Engineer: An arginine on a target loop meets both CDR-L1 and CDR-L3 of this antibody Fv. The target is ferrous iron transport protein A from Actinomycetaceae.

Target: MILKDCPVRVPIRLTSVPLPRQNVLRMQELGVRVGAEAVIMQKAAFGGLIVNIAGSRIAVDHKWAKRIEAQIVEQ

Starting binder: VH: QVQLVQSGAEVKKPGASVKVSCKASGYTFKKSVMHWVRQAPGQGLEWMGYIVNSVGATKYNEKFRGKATMTSDTSASTAYMELSSLRSDDTAVYYCARKSPNRGYLDYWGQGTTVTVSS VL: DIVMTQSPSTLSASVGDRVTITCKASQDIFNDLAWYQQKPGKAPKLLISDGSTLESGVPSRFSGSGSGTEFTLTISSLQPDDFATYFCQQYFQPSTTFGQGTKLEIK

A model of the two together, with the target as the first chain:
């Protein structure tokens, strides 16, 4: 499912990070990569997200929130 | 206006099971997460778990794993919580509560369903 | 699990008093804290979200403050309708937890 459509405060795993090469390297340095576990902490203004990945809160703008895909982790 | 209407009170014997329903209206149920919260007589609120209605994924408080089973029916906008192998200490009020769309707090609550287990 | 500890467990006060209820988290939860009011026989009602945001329809005599590990709910001038039990909730983790509750009794 698209990251933007995932519920907040529910564990997810990233399944696709289809970003331009230059953006993908920067995002990977922040921990935003396929297989990373994350939690969307809140939905921000204008369709952005605040996401907790690897203990860090990362702002994901609405353009990337519509392209990144994730799946919900069942426990 | 958001509304959660739960099924009526139940009286059960030890060893029985019970299934509590929570019918939602006034919002898009399929896109939401439903929590279940227990309150034993004279006690505080105890989180039991949640269900993600779009996909049926669940998370349980480990205390209730194997005791509680959460399901939902998106076509009926209804969440369910079933308790198995009832004991007298399962006597409580059980609430459904909607997780806010943008945060983790519980903005709307059902009226509660009293389950009484007596021998 | 994050343990939420409320104090006091019971509070007696008079109409018109300023009352403060405290909630302490076992770890930093930033501002991921809500306050609920529950009257006997009723479901809990959301009062405050995100530590300090007053929910629509909640009287302005209610306020929340704090961040990190310590939070307070304040009623600036206690009214008869405020006689209830109050709960805090952390939602920093998906496995949310509640404080044990504070019963507010009117003298």
């Amino acid at each position: 499912m698209i990251l933007k459509d995932c519920p907040v405060r529910v564990p997810i795993r990233l399944t696709s990070v289809p970003l331009p090469r230059q953006n993908v390297l920067r995002m990977q340095e922040l921990g935003v990569r396929v297989g990373a576990e994350a939690v969307i902490m809140q939905k921000a203004a204008f369709g952005g997200l605040i996401v907790n990945i690897a203990g860090s809160r990362i702002a994901v703008d609405h353009k990337w929130a519509k392209r990144i895909e994730a799946q919900i982790v069942e426990q | 206006q958001v509304q959660l209407v739960q099924s009526g009170a139940e009286v059960k014997k030890p060893g029985a099971s019970v299934k509590v329903s929570c019918k939602a209206s006034g919002y898009t149920f399929k896109k939401s997460v439903m929590h279940w919260v227990r309150q034993a007589p004279g006690q505080g609120l105890e989180w039991m778990g949640y269900i993600v209605n779009s996909v049926g994924a669940t998370k349980y408080n480990e205390k209730f794993r194997g005791k509680a089973t959460m399901t939902s029916d998106t076509s009926a906008s209804t969440a369910y919580m079933e308790l198995s192998s009832l004991r007298s200490d399962d006597t409580a009020v059980y609430y459904c509560a909607r997780k806010s769309p943008n945060r983790g707090y519980l903005d709307y609550w059902g009226q509660g369903t009293t389950v009484t287990v007596s021998s | 699990d994050i343990v939420m500890t409320q104090s006091p467990s019971t509070l007696s006060a008079s109409v018109g008093d300023r009352v403060t209820i405290t909630c302490k988290a076992s770890q930093d939860i930033f501002n991921d804290l809500a306050w609920y009011q529950q009257k006997p026989g009723k479901a809990p009602k959301l009062l405050i979200s995100d530590g300090s945001t007053l929910e629509s329809g909640v009287p302005s005599r209610f306020s929340g403050s704090g961040s990190g590990t310590e939070f307070t709910l304040t009623i600036s001038s206690l009214q008869p309708d405020d006689f209830a039990t109050y709960f805090c909730q952390q939602y920093f983790q998906p496995s949310t937890t509640f404080g044990q509750g504070t019963k507010l009794e009117i003298k």

Analyst: That is Arg9. Target residues carry no prefix, while H: and L: mark the binder's heavy and light chains, each numbered sequentially. Every complex here is modelled and every outcome predicted, not measured. Each variant is compared with the parent sequence, the best design so far.

Engineer: Is my colleague right that the variant with H:Y50V, H:K59T and L:D32Y binds more poorly than the start?

Analyst: Yes, predicted binding is far weaker. In the parent, H:Tyr50 rests on Val10, H:Lys59 hydrogen-bonds to Gln75, and L:Asp32 forms salt bridges with Arg9 and Arg57. The variant has no reliable placement. Shorter heavy-chain side chains and the lost negative charge could all contribute.

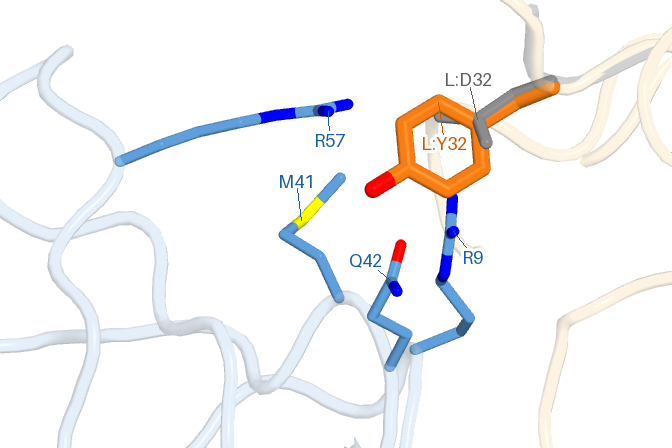
L:D32Y is overlaid on the parent's pose near Arg9 and Arg57, with the old side chain gray, the new one orange and target residues blue. Dashes in these pictures mark polar contacts in a single prediction; the description keeps to bonds found in a majority of the models.

Engineer: If H:A57I were the only difference, would binding remain the same?

Analyst: No, it is predicted to fall sharply. H:Ala57 in CDR-H2 lies against Ile72 and Glu74, and with isoleucine no dependable complex emerges. The branched side chain may be hard to accommodate in this particular parent.

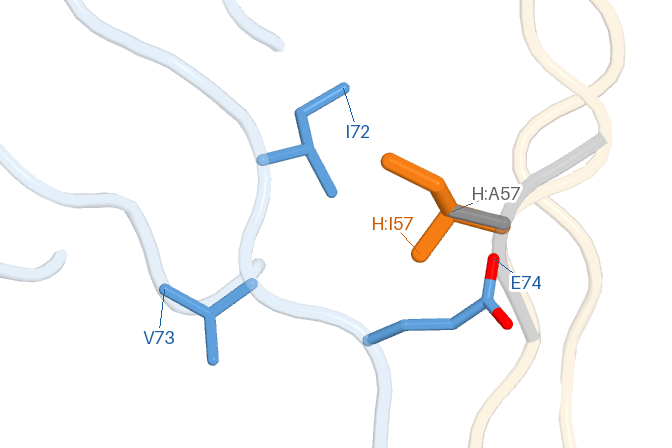
H:A57I is overlaid on the parent's pose beside Ile72 and Glu74.

Engineer: Does H:G104E make this a better binder?

Analyst: No, a much worse one by prediction. H:Gly104 in CDR-H3 only grazes Arg9. Glutamate might seem a natural partner for arginine, but the variant's position is uncertain. Perhaps the loop needs glycine's small size or flexibility.

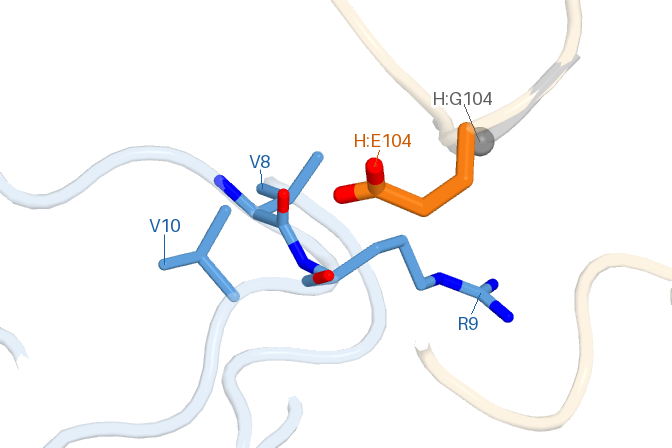
H:G104E is superimposed on the parent's pose near Val8, Arg9 and Val10.

Engineer: I'm tempted to drop H:S100Q with L:D32E. Would I miss a better binder?

Analyst: No, computed binding declines. H:Ser100 in CDR-H3 has no lasting contact, whereas L:Asp32 pairs with Arg9 and Arg57. The new contacts are unclear. Glutamate keeps the charge but reaches farther, so geometry may matter, though either replacement could be responsible.

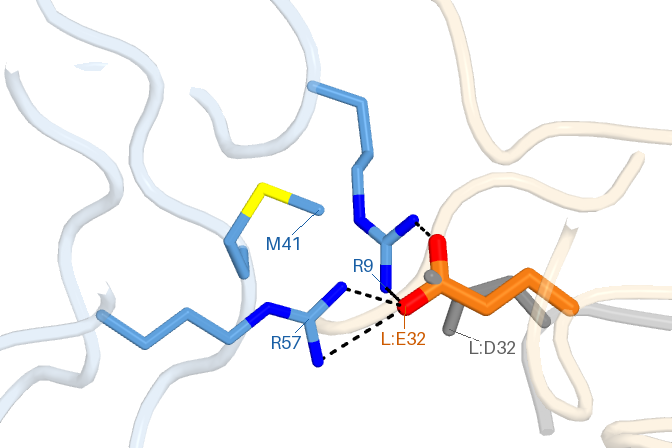
L:D32E is shown with Arg9, Met41 and Arg57.

Engineer: My colleague thinks H:G104E with L:D32W binds more poorly than the parent sequence. Is that true?

Analyst: Yes, far more poorly in the prediction. Both original residues touch Arg9, and the variant finds no convincing fit. Tryptophan cannot form aspartate's salt bridges, but H:G104E is already damaging alone, so tryptophan's share is unknown.

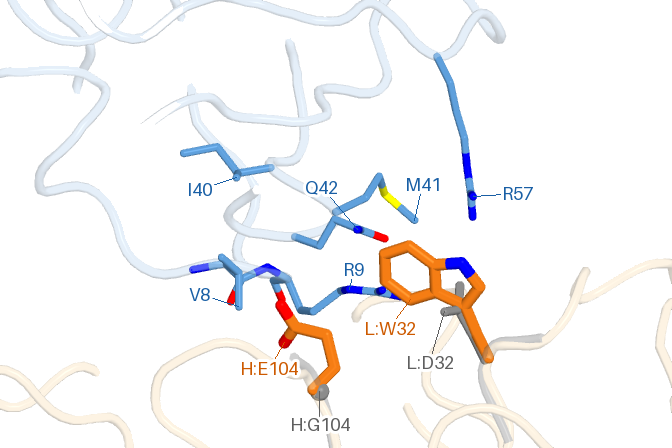
L:D32W and H:G104E are overlaid on the parent's pose near Val8, Arg9 and Arg57.

Engineer: Would binding stay the same with only L:F92Q?

Analyst: No, it is expected to increase. L:Phe92 in CDR-L3 leans on Met41, while glutamine lightly brushes Arg9, Met41, Asn52 and Arg57. A flexible amide plausibly suits this largely polar patch better than an aromatic ring. L:F92Q joins the parent sequence.

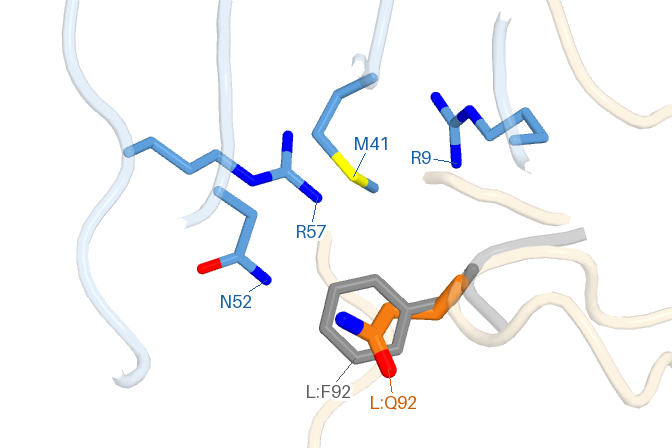
L:F92Q is shown among Arg9, Met41, Asn52 and Arg57.

Engineer: Do H:V33I, L:D32L and L:Y91P make a better binder?

Analyst: No, the prediction is far worse. In the parent, H:Val33 in CDR-H1 touches Pro7, L:Asp32 holds the arginines, and the backbone of L:Tyr91 hydrogen-bonds to Arg9. The variant cannot be placed reliably. Leucine removes the charge and proline may reshape CDR-L3, so Arg9 could lose support from both loops.

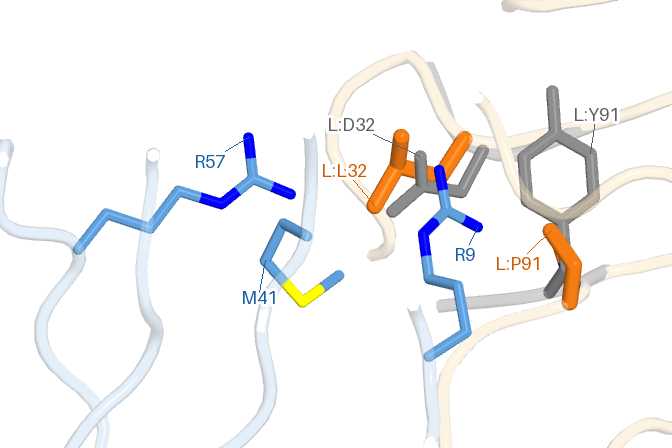
L:D32L and L:Y91P appear with Arg9, Met41 and Arg57.

Engineer: Would leaving out H:R103M with L:P94W mean missing a better binder?

Analyst: No, modelled binding drops steeply. H:Arg103 in CDR-H3 lies against Gln42, close to the like charge of Arg9, while L:Pro94 in CDR-L3 nestles against Arg9 and Pro11. No clear arrangement emerges for the variant. Any relief from charge repulsion may be outweighed by tryptophan's bulk or lost packing.

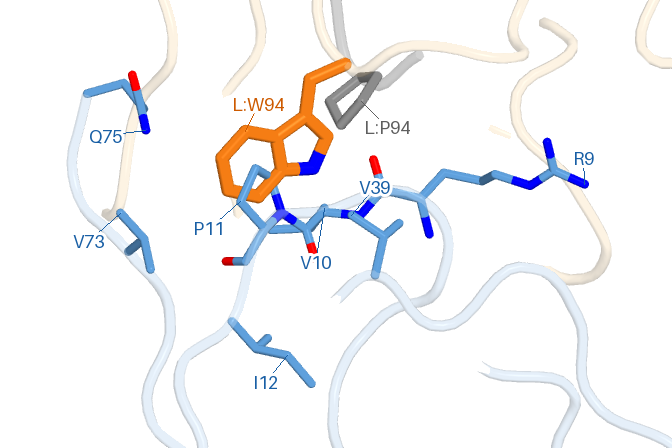
L:P94W is superimposed on the parent's pose near Arg9, Val10 and Pro11.

Engineer: Does L:E55Q weaken binding, as my colleague suspects?

Analyst: No, predicted binding is comparable. Neither residue at this CDR-L2 position keeps contact with the target. Elsewhere, gains such as a backbone bond between H:Asn102 and Lys43 accompany losses such as that between H:Thr58 and Gln75. The parent sequence stays.

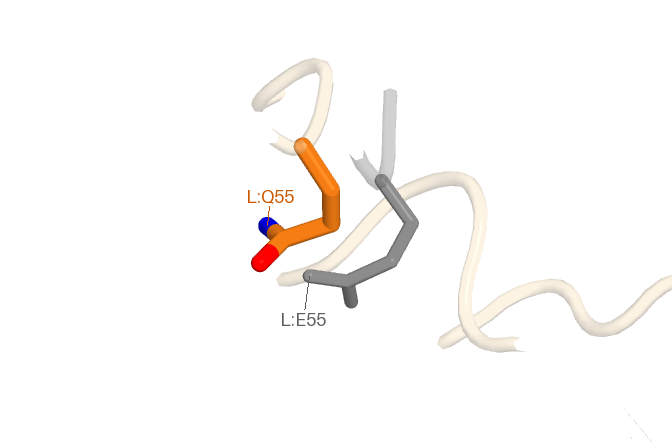
L:E55Q is shown with no target residue close enough to draw.

Engineer: If H:G56H and H:K99F were the only differences, would binding hold steady?

Analyst: Yes, it is computed to be about the same. H:Gly56 in CDR-H2 skims Glu74, and histidine keeps no contact. In CDR-H3, H:Lys99 touches Val8 and hydrogen-bonds to its backbone, whereas phenylalanine lies against Arg9. New backbone bonds from H:Asn102 to Lys43 and H:Arg103 to Arg9 may compensate. Neither replacement is kept.

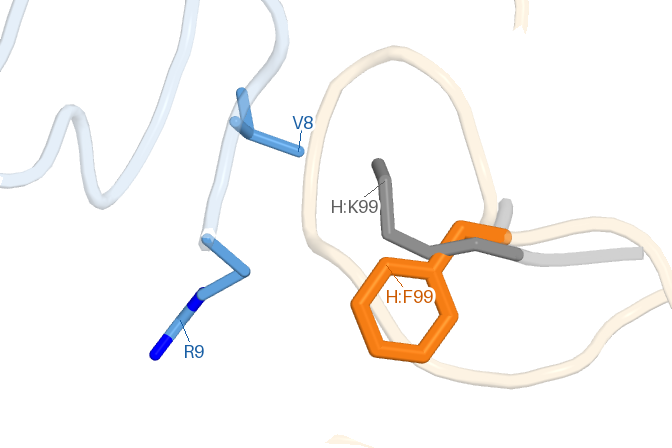
H:K99F appears beside Val8 and Arg9.

Engineer: Does combining H:V33R and H:T58K improve the binder?

Analyst: No, it is predicted to be much worse. H:Val33 offers Pro7 a small nonpolar surface, and H:Thr58 in CDR-H2 bonds backbone to backbone with Gln75. The variant's contacts are unresolved. Long, positive side chains may fit poorly, especially near the loop bearing Arg9.

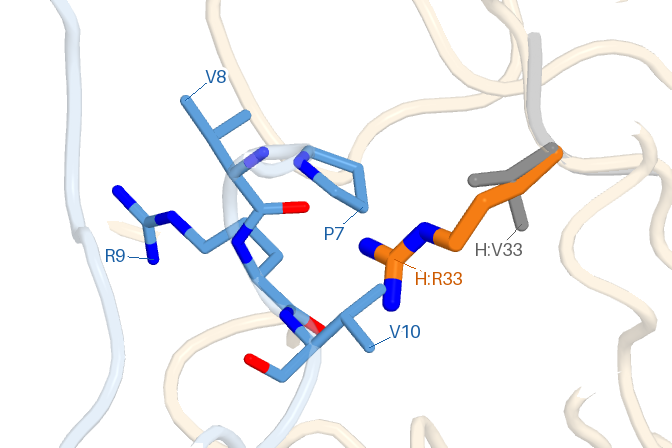
H:V33R is overlaid on the parent's pose beside Pro7, Val8, Arg9 and Val10.

Engineer: If I drop H:T58R with L:D32T, do I lose a better binder?

Analyst: No, expected binding is far weaker. The parent's backbone bond to Gln75 needs no particular side chain in principle, but its salt bridges to Arg9 and Arg57 need an acid. That makes threonine a suspect, although there is no trustworthy structure and the replacements are not separated.

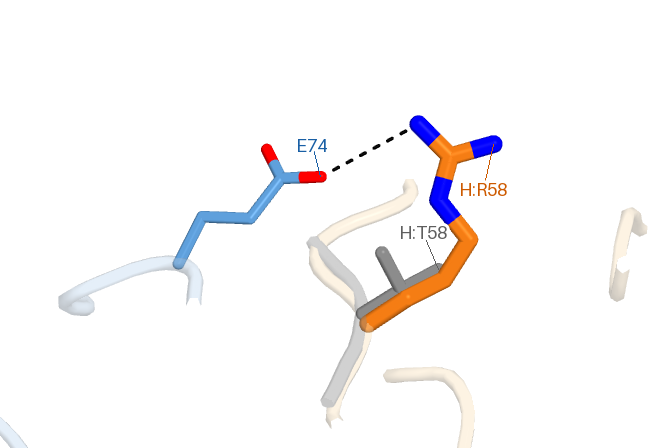
H:T58R is shown near Glu74.

Engineer: Is my colleague right that H:N102H binds more poorly than the parent sequence?

Analyst: Yes, by a large predicted margin. Asparagine and histidine at this CDR-H3 position both graze Val8, Met41, Gln42 and Lys43, so local contacts don't explain it. Elsewhere, H:Ala57 loses its packing with Ile72, H:Lys59 its packing with Gln75, and H:Arg65 its bond to the Gln75 backbone. The larger ring may shift the whole binder.

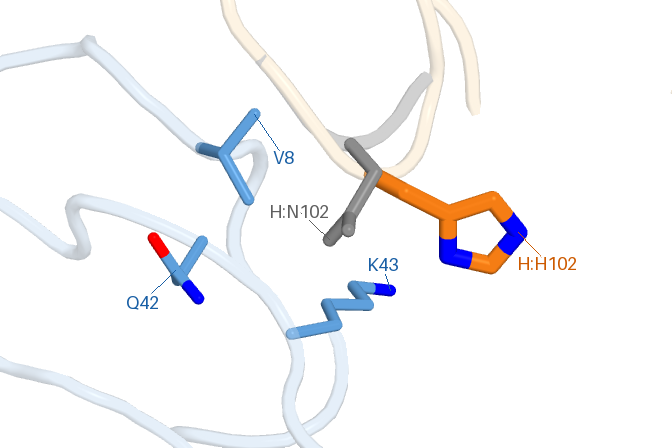
H:N102H appears with Val8, Gln42 and Lys43.

Engineer: With just H:A57I, H:N102T and L:T96I changed, would binding remain the same?

Analyst: No, it is predicted to increase. H:Thr102 replaces asparagine's glancing contacts by settling against Lys43 and bonding backbone to backbone with it. H:Ile57 touches Ile72 and Glu74 as alanine does, and light-chain position 96 has no lasting contact either way. H:Lys99 and H:Arg103 gain hydrogen bonds with Arg9, while H:Thr58 and H:Arg65 lose theirs to the Gln75 backbone.

Threonine is a plausible contributor, but nothing isolates it. Since H:A57I alone does badly in the starting sequence, its effect seems to depend on context. All three carry forward.

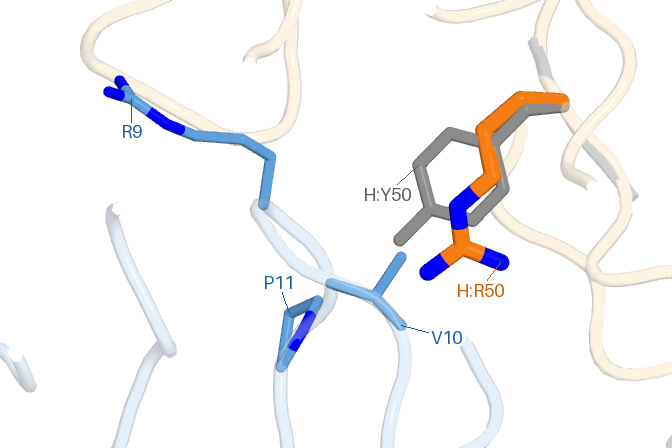
H:Y50R, from a separate variant, is overlaid on the earlier design's pose near Arg9, Val10 and Pro11.

Engineer: That separate variant, H:Y50R with H:V55M and L:D32S, comes just before those three replacements, on the parent carrying only L:F92Q. Is it a better binder than that parent?

Analyst: No, a far worse one by prediction, and it is not kept. In CDR-H2, H:Tyr50 covers Val10 and H:Val55 skims Met1 and Ile72. The variant has no dependable fit. Charge beside nonpolar Val10 and the loss of L:Asp32's salt bridges are both plausible causes.

Engineer: Does the parent sequence therefore now carry H:A57I, H:N102T and L:T96I alongside L:F92Q?

Analyst: It does.

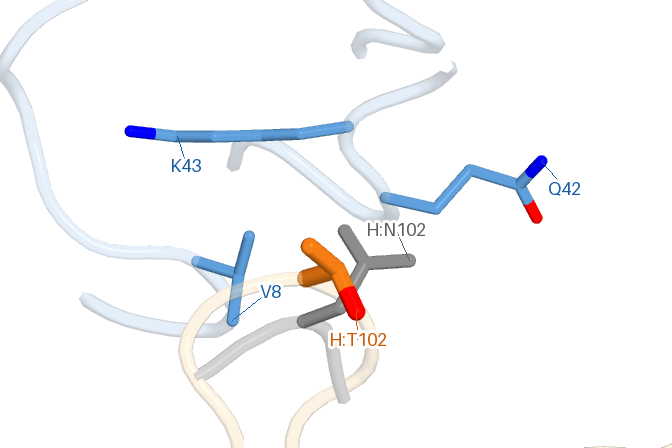
H:N102T is shown with Val8, Gln42 and Lys43.

Engineer: I'm tempted to drop H:S100N with L:N31K. Would I miss a better binder?

Analyst: Yes, keep it, because predicted binding improves. Heavy-chain position 100 brushes Val8 before and after, and position 31 in CDR-L1 has no steady contact in either form. Framework residue H:Arg65 now rests against Gln75, but the contacts offer little explanation. Both replacements join the parent sequence.

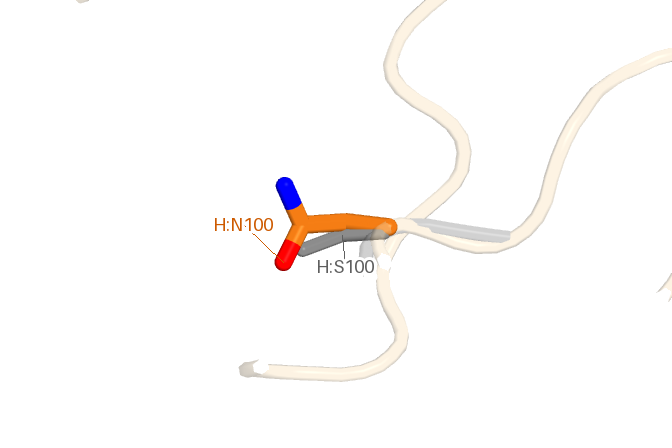
H:S100N appears with no target residue near enough to draw.

Engineer: My colleague expects H:K59H, H:T102S and L:P94A together to weaken binding. Is that so?

Analyst: No, computed binding is comparable. Histidine still touches Gln75. Serine retains the backbone bond with Lys43 but not the packing, and alanine keeps Pro11 while losing Arg9. Enough of the interface seems to survive, and the parent sequence stays.

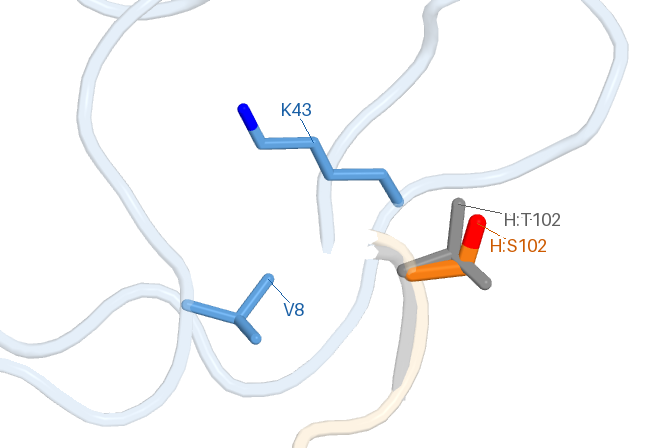
H:T102S is shown beside Val8 and Lys43.

Engineer: If L:D32Q were the only difference, would binding remain the same?

Analyst: No, it is predicted to decrease greatly. Neutral glutamine cannot reproduce the salt bridges to Arg9 and Arg57, and the variant has no reliable placement. This isolates the position. Together with the glutamate variant, it suggests that charge matters, and possibly length too.

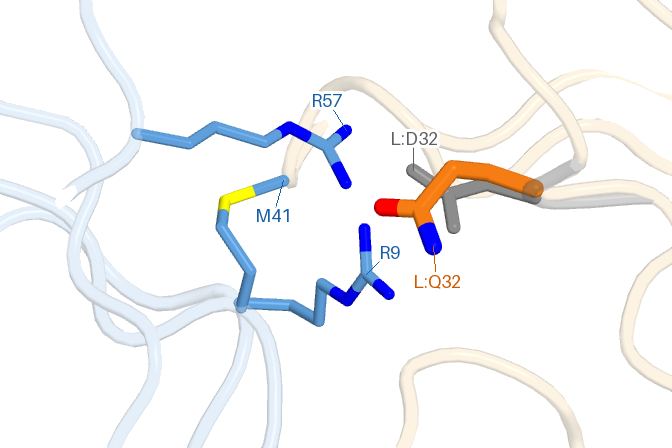
L:D32Q is overlaid on the parent's pose near Arg9, Met41 and Arg57.

Engineer: Which design is best overall?

Analyst: The one carrying H:A57I, H:S100N, H:N102T, L:N31K, L:F92Q and L:T96I. It is predicted to bind far better than the start, with a confidently modelled interface.

Final binder: VH: QVQLVQSGAEVKKPGASVKVSCKASGYTFKKSVMHWVRQAPGQGLEWMGYIVNSVGITKYNEKFRGKATMTSDTSASTAYMELSSLRSDDTAVYYCARKNPTRGYLDYWGQGTTVTVSS VL: DIVMTQSPSTLSASVGDRVTITCKASQDIFKDLAWYQQKPGKAPKLLISDGSTLESGVPSRFSGSGSGTEFTLTISSLQPDDFATYFCQQYQQPSITFGQGTKLEIK

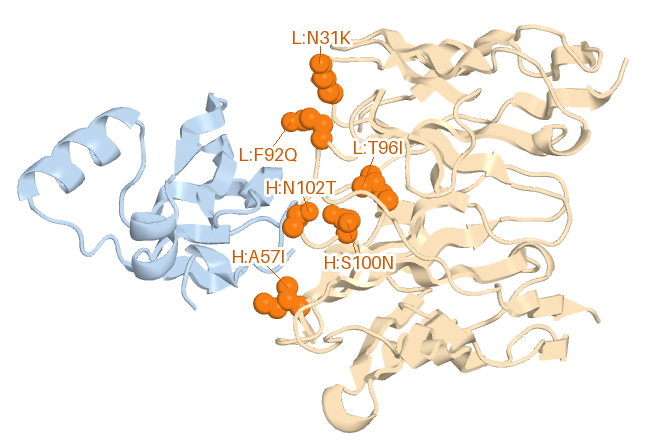
The whole final complex shows the target in pale blue, the binder in pale orange and side chains that differ from the start as orange spheres.

Engineer: What does this target want from a binder?

Analyst: The predictions favor a short acid, L:Asp32, facing Arg9 and Arg57, with the backbones of L:Tyr91 and H:Arg103 also bonding to Arg9. Nearby, they prefer polar L:Gln92 to phenylalanine. Nonpolar surfaces supply the packing: H:Val33, H:Tyr50 and H:Val52 against Pro7 and Val10, L:Pro94 against Pro11, and, in a suitable context, H:Ile57 against Ile72. At heavy-chain position 102, they favor a small residue such as threonine or serine whose backbone can meet Lys43.

They argue against removing L:Asp32, putting histidine at heavy-chain position 102, or replacing H:Gly104 with glutamate. More tentatively, since the evidence comes from combined replacements, they disfavor bulk in place of L:Pro94 and arginine against Pro7 or Val10.